# Editing a nanobody against CbiX

The target is CbiX, a cobalamin biosynthesis protein from Desulfovibrionales. Nothing here is measured: every structure and every effect on binding is a computed prediction.

Target sequence: MKKTGMIVLGHGSRRREAARQFEEMVRRVAGSLPQVVVVPAFFSLGQPDLPTQVQILESHGCGRIVIMPYFLYNGVHIEKDIPALLAELERRYPHLDFVLQPTLENDPAMERLVLERLQDAITL

Starting nanobody: EVQLVESGGGVVQPGRSLRLSCAASGFTFSDSDMHWVRQAPGKGLEWIGYISPDGNPNYNPSLKSLVTISRDDSTNTLYLQMNSLRAEDTAIYYCAKSDFFIAGPAAIDFLDYWGKGTLVTVSS

A model of the two together, with the target as the first chain:
Amino acid sequence: MKKTGMIVLGHGSRRREAARQFEEMVRRVAGSLPQVVVVPAFFSLGQPDLPTQVQILESHGCGRIVIMPYFLYNGVHIEKDIPALLAELERRYPHLDFVLQPTLENDPAMERLVLERLQDAITL
Amino acid sequence: EVQLVESGGGVVQPGRSLRLSCAASGFTFSDSDMHWVRQAPGKGLEWIGYISPDGNPNYNPSLKSLVTISRDDSTNTLYLQMNSLRAEDTAIYYCAKSDFFIAGPAAIDFLDYWGKGTLVTVSS
């Protein structure tokens, strides 16, 4: 079975503080997944980008790379830009298995959180 | 060049506490995730935990009640506090880091720089 590395892919931010907050969230998630390495990557604004993290994971023996896009909507990035980048990476690394996870769009857990926050505001 | 030097090891009685230090140089310590790893005689490497640049630690769940990781960015020093030591805690203790943002317990395979280690022997 191939060694799996996981990438949480965010859009990024020009603000360093926002980028560090994203990285800290990834660190907390990684703490709950002892079988696999989990790394952040930035699609547009920040470093490291997706190709850089793919290269790092491949060079450390990963043969399967799971990408979880940390996006609220299936916009242009999900529908076009990320698939195009993945096609390029698959051509570059034909020995790697890539798995693209769904975004957060229409996820019941996200909807439950929104409802909870709105309900809390009604009772305050 | 990256250098990591552990100290504070020695012989300690069961039930006692011990604090290890790791002096770091050759990189921007305050921007780095720092890890502790141990190796008991005849055993494989066991990841203890890491501490983020923001000072947020993350621990191997099996060791969480035994250890505390801290850092002092003004002296470029990483610490490992161990409490209620047992014979099975006898090991060589290493501090380590990666060149990249690598998170989670599986990060051990991605640690590029290691100290020479400091031996802790727990015996009566």
């Amino acid at each position: 079975m191939k060694k799996t590395g996981m990438i949480v892919l965010g859009h990024g931010s020009r603000r360093r503080e926002a980028a560090r907050q994203f990285e800290e969230m990834v660190r907390r998630v990684a703490g709950s997944l002892p079988q696999v390495v989990v790394v952040p990557a930035f699609f547009s604004l920040g470093q490291p980008d997706l190709p850089t993290q793919v290269q790092i994971l491949e060079s450390h023996g990963c043969g399967r790379i799971v990408i979880m896009p940390y996006f609220l909507y299936n916009g242009v990035h999900i529908e076009k830009d990320i698939p195009a980048l993945l096609a390029e990476l698959e051509r570059r690394y034909p020995h790697l298995d890539f798995v693209l996870q769904p975004t957060l769009e229409n996820d019941p857990a996200m909807e439950r959180l929104v409802l909870e926050r709105l309900q809390d505001a009604i009772t305050l | 060049e990256v250098q990591l030097v552990e100290s504070g090891g020695g012989v300690v009685q069961p039930g006692r506490s011990l604090r290890l230090s790791c002096a770091a140089s050759g990189f921007t310590f305050s921007d780095s995730d720092m890890h502790w790893v141990r190796q008991a005689p005849g055993k494989g490497l066991e990841w203890i935990g890491y501490i983020s640049p923001d000072g947020n630690p993350n621990y191997n769940p099996s060791l969480k009640s035994l250890v505390t990781i801290s850092r002092d960015d003004s002296t470029n020093t990483l610490y490992l506090q161990m409490n209620s030591l047992r014979a099975e805690d006898t090991a060589i203790y290493y501090c380590a880091k990666s060149d990249f943002f690598i998170a989670g317990p599986a990060a051990i395979d991605f640690l590029d720089y290691w100290g020479k280690g400091t031996l802790v022997t727990v015996s009566s």

Residues are numbered sequentially along each chain, without an antibody numbering scheme.

The starting design sits against a target helix carrying R20, E23, E24 and R27. Binder D33, in CDR1, forms a salt bridge with target R27. In CDR2, Y50 hydrogen-bonds to that arginine's backbone, S52 and N56 hydrogen-bond to target E24, and D54 pairs with target R20.

CDR3 makes mostly nonpolar contacts, running from this helix across target P34, V36 and V37 to I56, L57 and H60. It also supplies a salt bridge from D109 to target K3 and a hydrogen bond from D112 to target H60. This design is the first lead, and all edits are to the binder.

## 1. Position 103

The edit is A to D at position 103 in CDR3, where alanine rests against target R27. Note on this edit: predicted binding goes down.

The complex has no reliable modelled arrangement. Aspartate might seem a natural partner for arginine, but this spot may lack the room or the access to water that a carboxylate needs. Alanine stays.

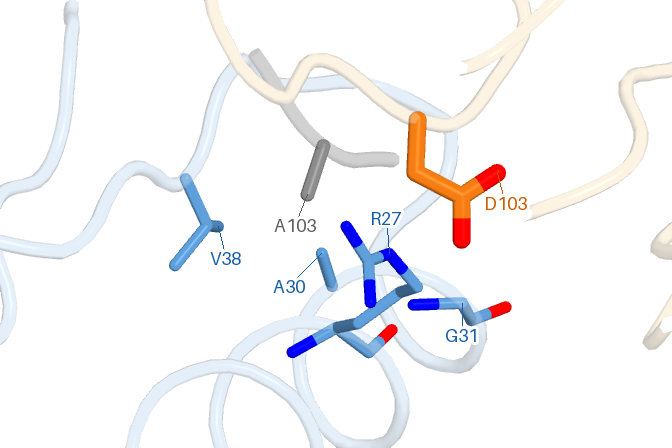
A to D at position 103, with the old side chain gray, the new one orange, and target R27, A30, G31 and V38 blue. Each close-up shows one of several predicted models, with close polar atoms joined by dashes; the text follows the consensus of the predictions, so the two can differ.

## 2. Position 54

The edit is D to N at position 54 in CDR2. The aspartate pairs with target R20 but also lies against the like-charged E24. In this variant, predicted recognition of the target is about the same.

N54 hydrogen-bonds to both residues, and binder D31 picks up a salt bridge with R20. Relief of the repulsion and these new bonds plausibly offset the lost pairing. The edit is not carried forward.

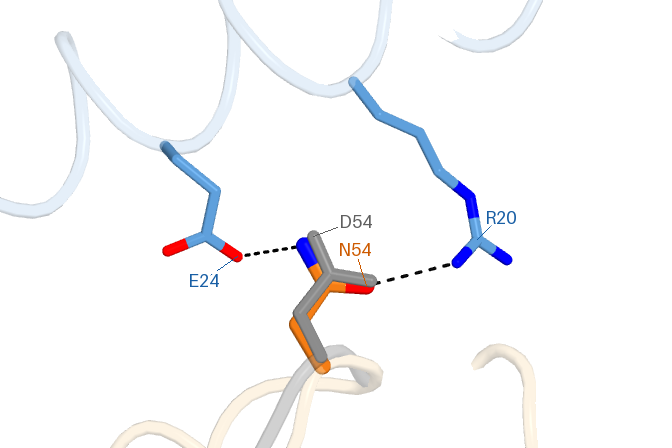
D to N at position 54, beside target R20 and E24.

## 3. Positions 58, 100, 105 and 109

The edits are N to W at position 58 in CDR2 and, in CDR3, F to M at 100, P to E at 105 and D to H at 109. N58 grazes target R27, R28 and G31, while the other three contact target I56, P34 and K3, respectively. Relative to the current lead, the combination is predicted to reduce binding.

The nanobody cannot be placed with confidence. Losing a salt bridge and two ring contacts could matter, but no single edit can be blamed. None is kept.

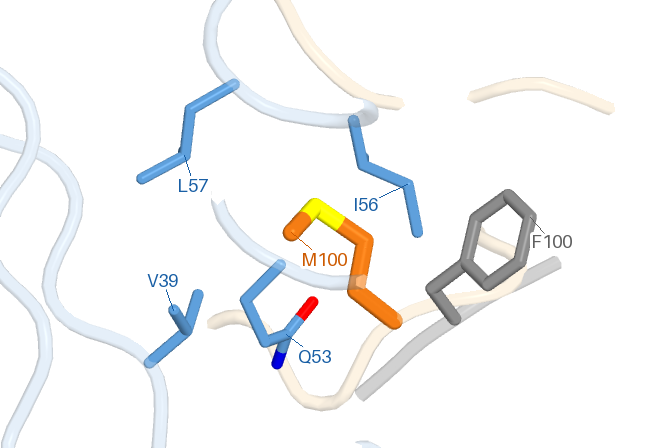
F to M at position 100, with target V39, Q53, I56 and L57.

## 4. Positions 52, 53, 54 and 101

CDR2 takes S to K at position 52, P to Q at 53 and D to Y at 54, and CDR3 takes F to M at 101. S52 bonds to target E24, P53 skims target R20 and R27, D54 pairs with R20, and F101 lies on target E23. Note on these edits: modelled binding goes down.

No dependable contacts emerge. Three larger side chains may crowd CDR2 against the helix, though the lost phenyl ring could also contribute. The current lead stands.

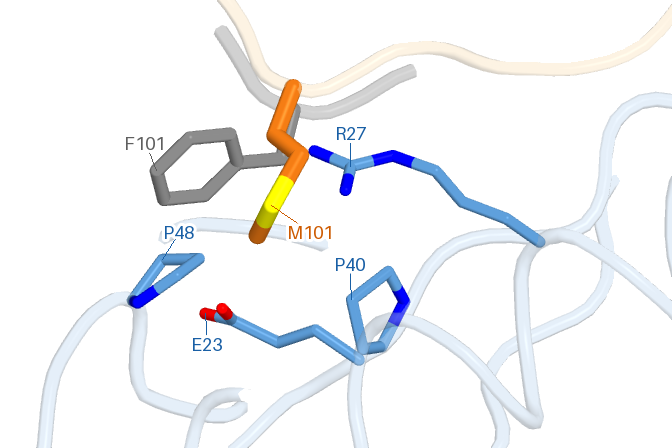
F to M at position 101, with target E23, R27, P40 and P48.

## 5. Position 52

The edit is S to R at position 52, alone. The serine hydrogen-bonds to target E24 and sits against R27. In this variant, predicted recognition is poorer.

The binding geometry becomes uncertain. Arginine could in principle pair with E24, but it is probably too long for the site, and it brings positive charge close to R27. Serine stays.

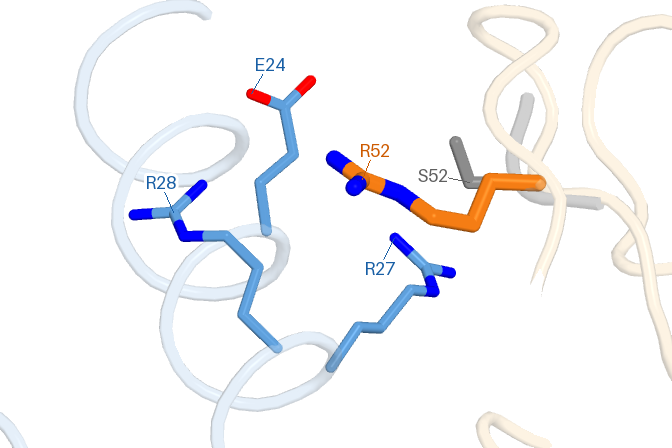
S to R at position 52, near target E24, R27 and R28.

## 6. Positions 54, 58, 102 and 107

The edits are D to G at position 54 and N to Q at 58 in CDR2, with I to V at 102 and A to G at 107 in CDR3. D54 contacts target R20 and E24, and N58 only just reaches the helix. I102 rests on target V37, which A107 brushes. Relative to the current lead, this set is predicted to improve binding greatly.

Q58 now hydrogen-bonds to the backbone of target R27, while binder Y50 gives up its bond there. G54 makes only glancing contact, V102 and G107 have no consistent partner, and binder F101 gains contact with target V26.

Glutamine's extra reach, removal of a charge near E24, and smaller side chains that let the loops settle are all possible causes, and none is isolated. With all four edits, this becomes the current lead.

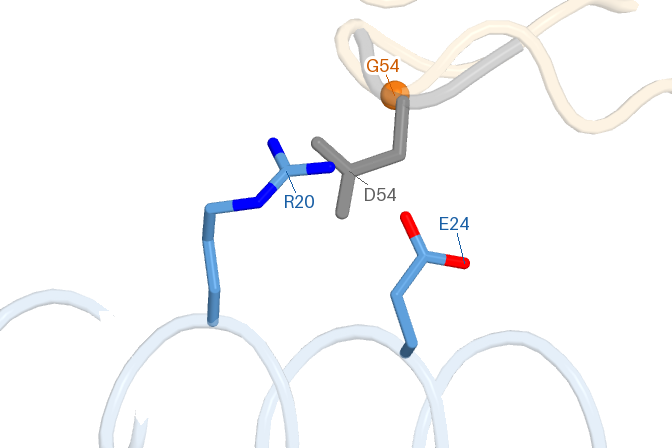
D to G at position 54, beside target R20 and E24.

## 7. Positions 52, 58, 100 and 110

The edits are S to A at position 52, Q to Y at 58, F to T at 100 and F to M at 110. S52 and Q58 bond to target E24 and R27, respectively. In CDR3, F100 covers target I56 and H60, and F110 covers V37, L57 and H60. Note on these edits: predicted binding goes down sharply.

A52 loses the E24 bond, and Y58 bonds to E24 in place of the R27 backbone. T100 no longer reaches H60, M110 loses L57, and binder D112 loses its bond to H60. Thinner coverage of this largely nonpolar patch is a likely contributor, alongside the CDR2 changes. The set is dropped.

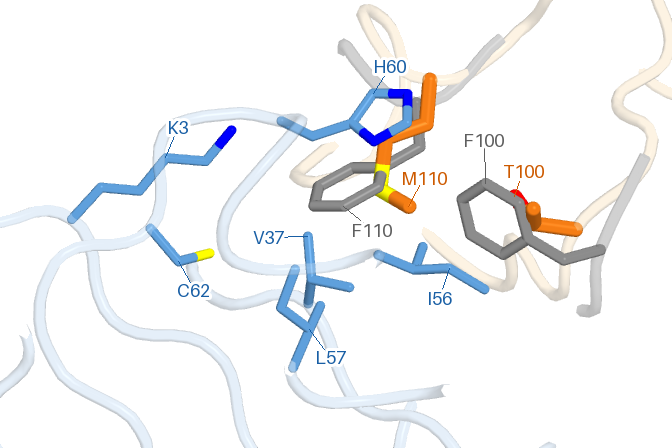
F to M at position 110 and F to T at 100, with target K3, V37, I56, L57, H60 and C62.

## 8. Positions 52, 58, 100 and 109

This design combines S to W at position 52, Q to S at 58, F to Y at 100 and D to Q at 109. The old residues engage target E24, the R27 backbone, I56 with H60, and K3, in that order. Predicted recognition of the target is far poorer.

There is no trustworthy complex to inspect. Trouble from tryptophan would fit limited space at 52, but the shortened residue 58 and the lost charge at 109 are also candidates. The current lead is unchanged.

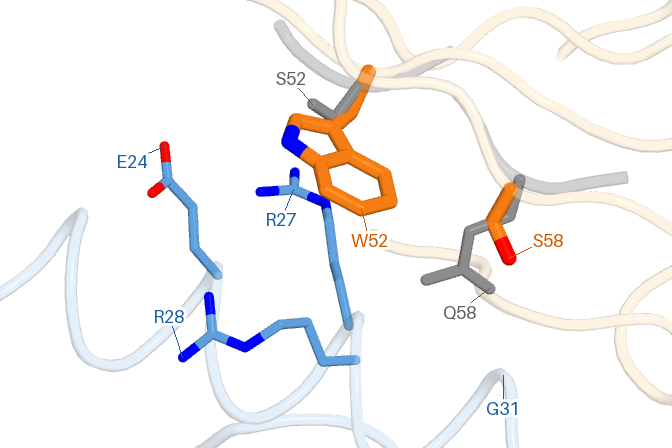
S to W at position 52 and Q to S at 58, with target E24, R27, R28 and G31.

## 9. Position 33

The edit is D to Q at position 33, the CDR1 residue that forms a salt bridge with target R27. Its computed effect, relative to the current lead, is to reduce binding greatly.

The nanobody no longer has a well-defined placement. Glutamine can hydrogen-bond but is neutral and longer, which suggests that the charge pair anchors the interface. Aspartate stays.

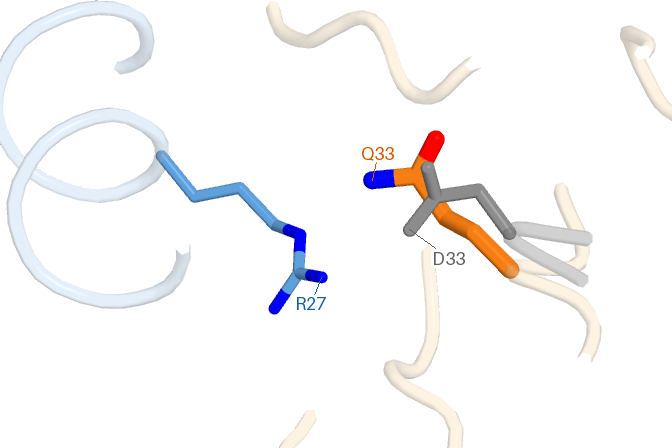
D to Q at position 33, with target R27.

## 10. Positions 33, 53, 105 and 110

The edits are D to L at position 33, P to V at 53, P to N at 105 and F to V at 110. D33 pairs with target R27, P53 lightly meets the helix, P105 lies on target P34, and F110 spans target V37, L57 and H60. Note on these edits: expected binding falls steeply.

The modelled placement is unreliable. Given design 9, losing D33 may be enough, so this says little about the other edits. All are discarded.

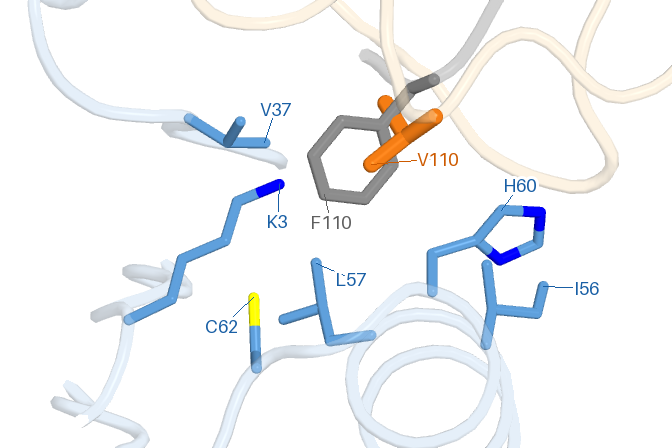
F to V at position 110, with target K3, V37, I56, L57, H60 and C62.

## 11. Position 101

The edit is F to P at position 101 in CDR3. The phenyl ring lies between the target's helix (E23, V26, R27) and strand (V39, P40). In this variant, modelled recognition is much poorer.

P101 only grazes R27 and V39. Proline probably cannot fill the space the aromatic ring occupies, and it may also distort the loop. Phenylalanine stays.

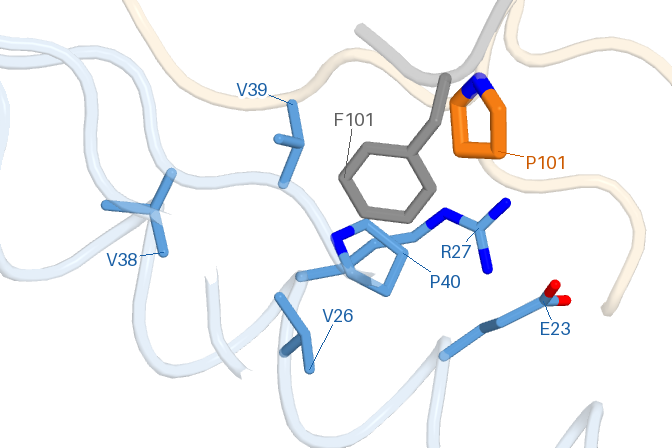
F to P at position 101, among target E23, V26, R27, V38, V39 and P40.

## 12. Position 104

The edit is G to T at position 104, a CDR3 residue with no persistent target contact. Relative to the current lead, it is predicted to reduce binding greatly.

T104 meets target A30 and hydrogen-bonds to the V36 backbone, while binder A106 gains contact with target Q35. These gains do not explain the result. Glycine may permit a loop shape that branched threonine strains. The edit is dropped.

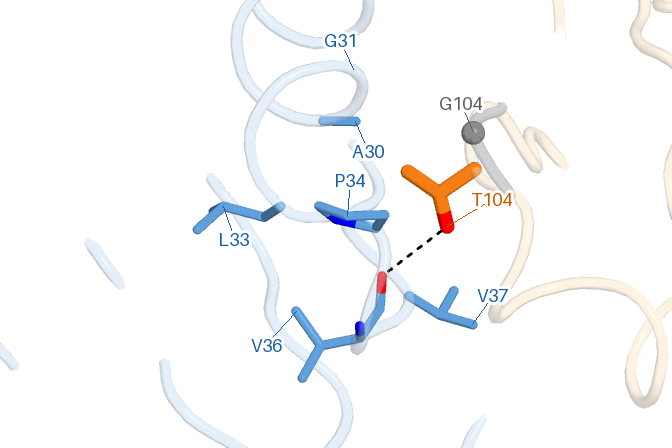
G to T at position 104, with target A30, G31, L33, P34, V36 and V37.

## 13. Positions 53, 101, 106 and 109

The edits are P to N at position 53, F to M at 101, A to V at 106 and D to E at 109. P53 brushes target R20 and R27, F101 spans helix and strand, A106 touches target V36, and D109 pairs with target K3. Note on these edits: computed binding goes far down.

M101 retains only target P40, and V106 loses steady contact. E109 keeps the salt bridge, and N53 remains peripheral. Binder F100 gains target V39, while binder F110 loses target L57. Poorer packing at 101 would agree with design 11, though its share is unknown. The current lead stands.

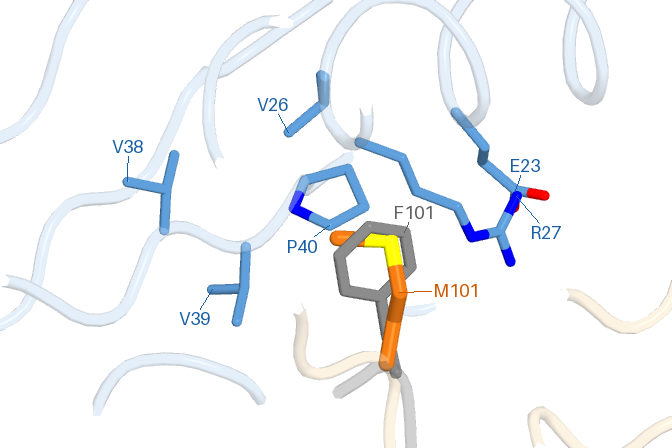
F to M at position 101, among target E23, V26, R27, V38, V39 and P40.

## 14. Position 50

The edit is Y to N at position 50 in CDR2. The tyrosine leans on target R27 but has lacked its backbone hydrogen bond since design 6. In this variant, predicted recognition is better.

N50 makes no lasting target contact, so no new interaction accounts for the gain. Removing a bulky ring may ease crowding around R27. This design becomes the current lead.

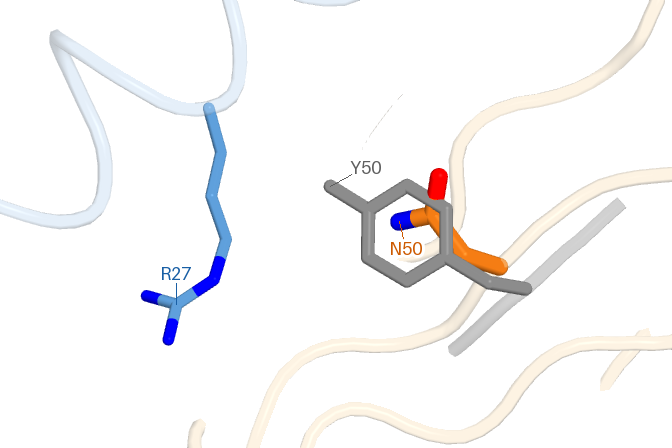
Y to N at position 50, with target R27.

## 15. Position 106

The edit is A to D at position 106 in CDR3, where the methyl group rests on target V36. Its predicted effect, relative to the current lead, is a large reduction in binding.

No convincing bound arrangement is found. Pressing a charge against this nonpolar surface probably strips away water with little in return. Alanine stays.

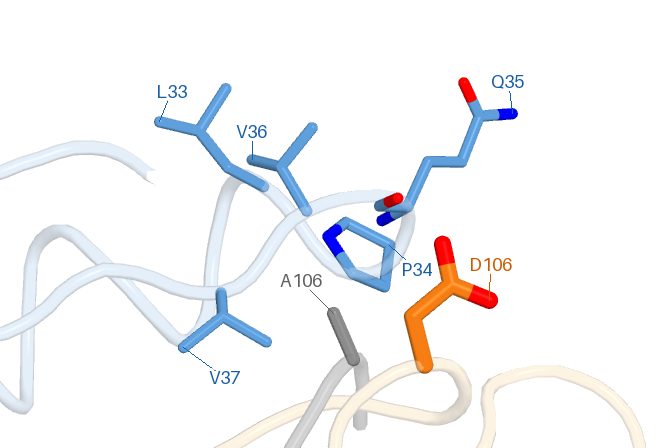
A to D at position 106, with target L33, P34, Q35, V36 and V37.

## The final design

Design 14 is the best overall, with a confidently modelled interface and far better predicted binding than the start. It carries Y to N at position 50, D to G at 54, N to Q at 58, I to V at 102 and A to G at 107.

Final sequence: EVQLVESGGGVVQPGRSLRLSCAASGFTFSDSDMHWVRQAPGKGLEWIGNISPGGNPQYNPSLKSLVTISRDDSTNTLYLQMNSLRAEDTAIYYCAKSDFFVAGPAGIDFLDYWGKGTLVTVSS

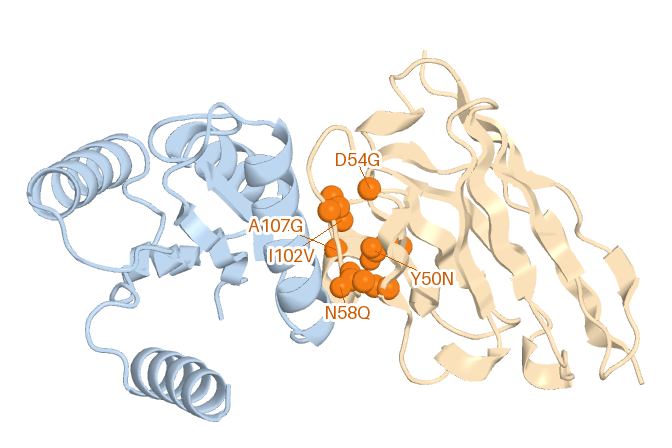
The final complex, with the target pale blue, the binder pale orange, and side chains that differ from the start as orange spheres.

## What this target wants

At the charged helix, the predictions favor a binder built around target R27: aspartate at 33 for the salt bridge, alanine at 103 alongside, and small polar residues at 52 and 56 bonding to target E24. Asparagine is favored over tyrosine at 50, at least when Q58 holds the R27 backbone. Q58, G54, V102 and G107 are supported only as a group.

In CDR3, they favor phenylalanine at 101, between the target's helix and strand. F100 and F110 cover the patch around target I56, L57 and H60, although their evidence comes from combined edits. Acidic D109 and D112 meet target K3 and H60, but neither is tested alone.

The predictions argue against bulk at 52, loss of the charge at 33, proline at 101, and aspartate at 103 or 106. They also favor keeping glycine at 104, where threonine adds contacts yet greatly lowers predicted binding.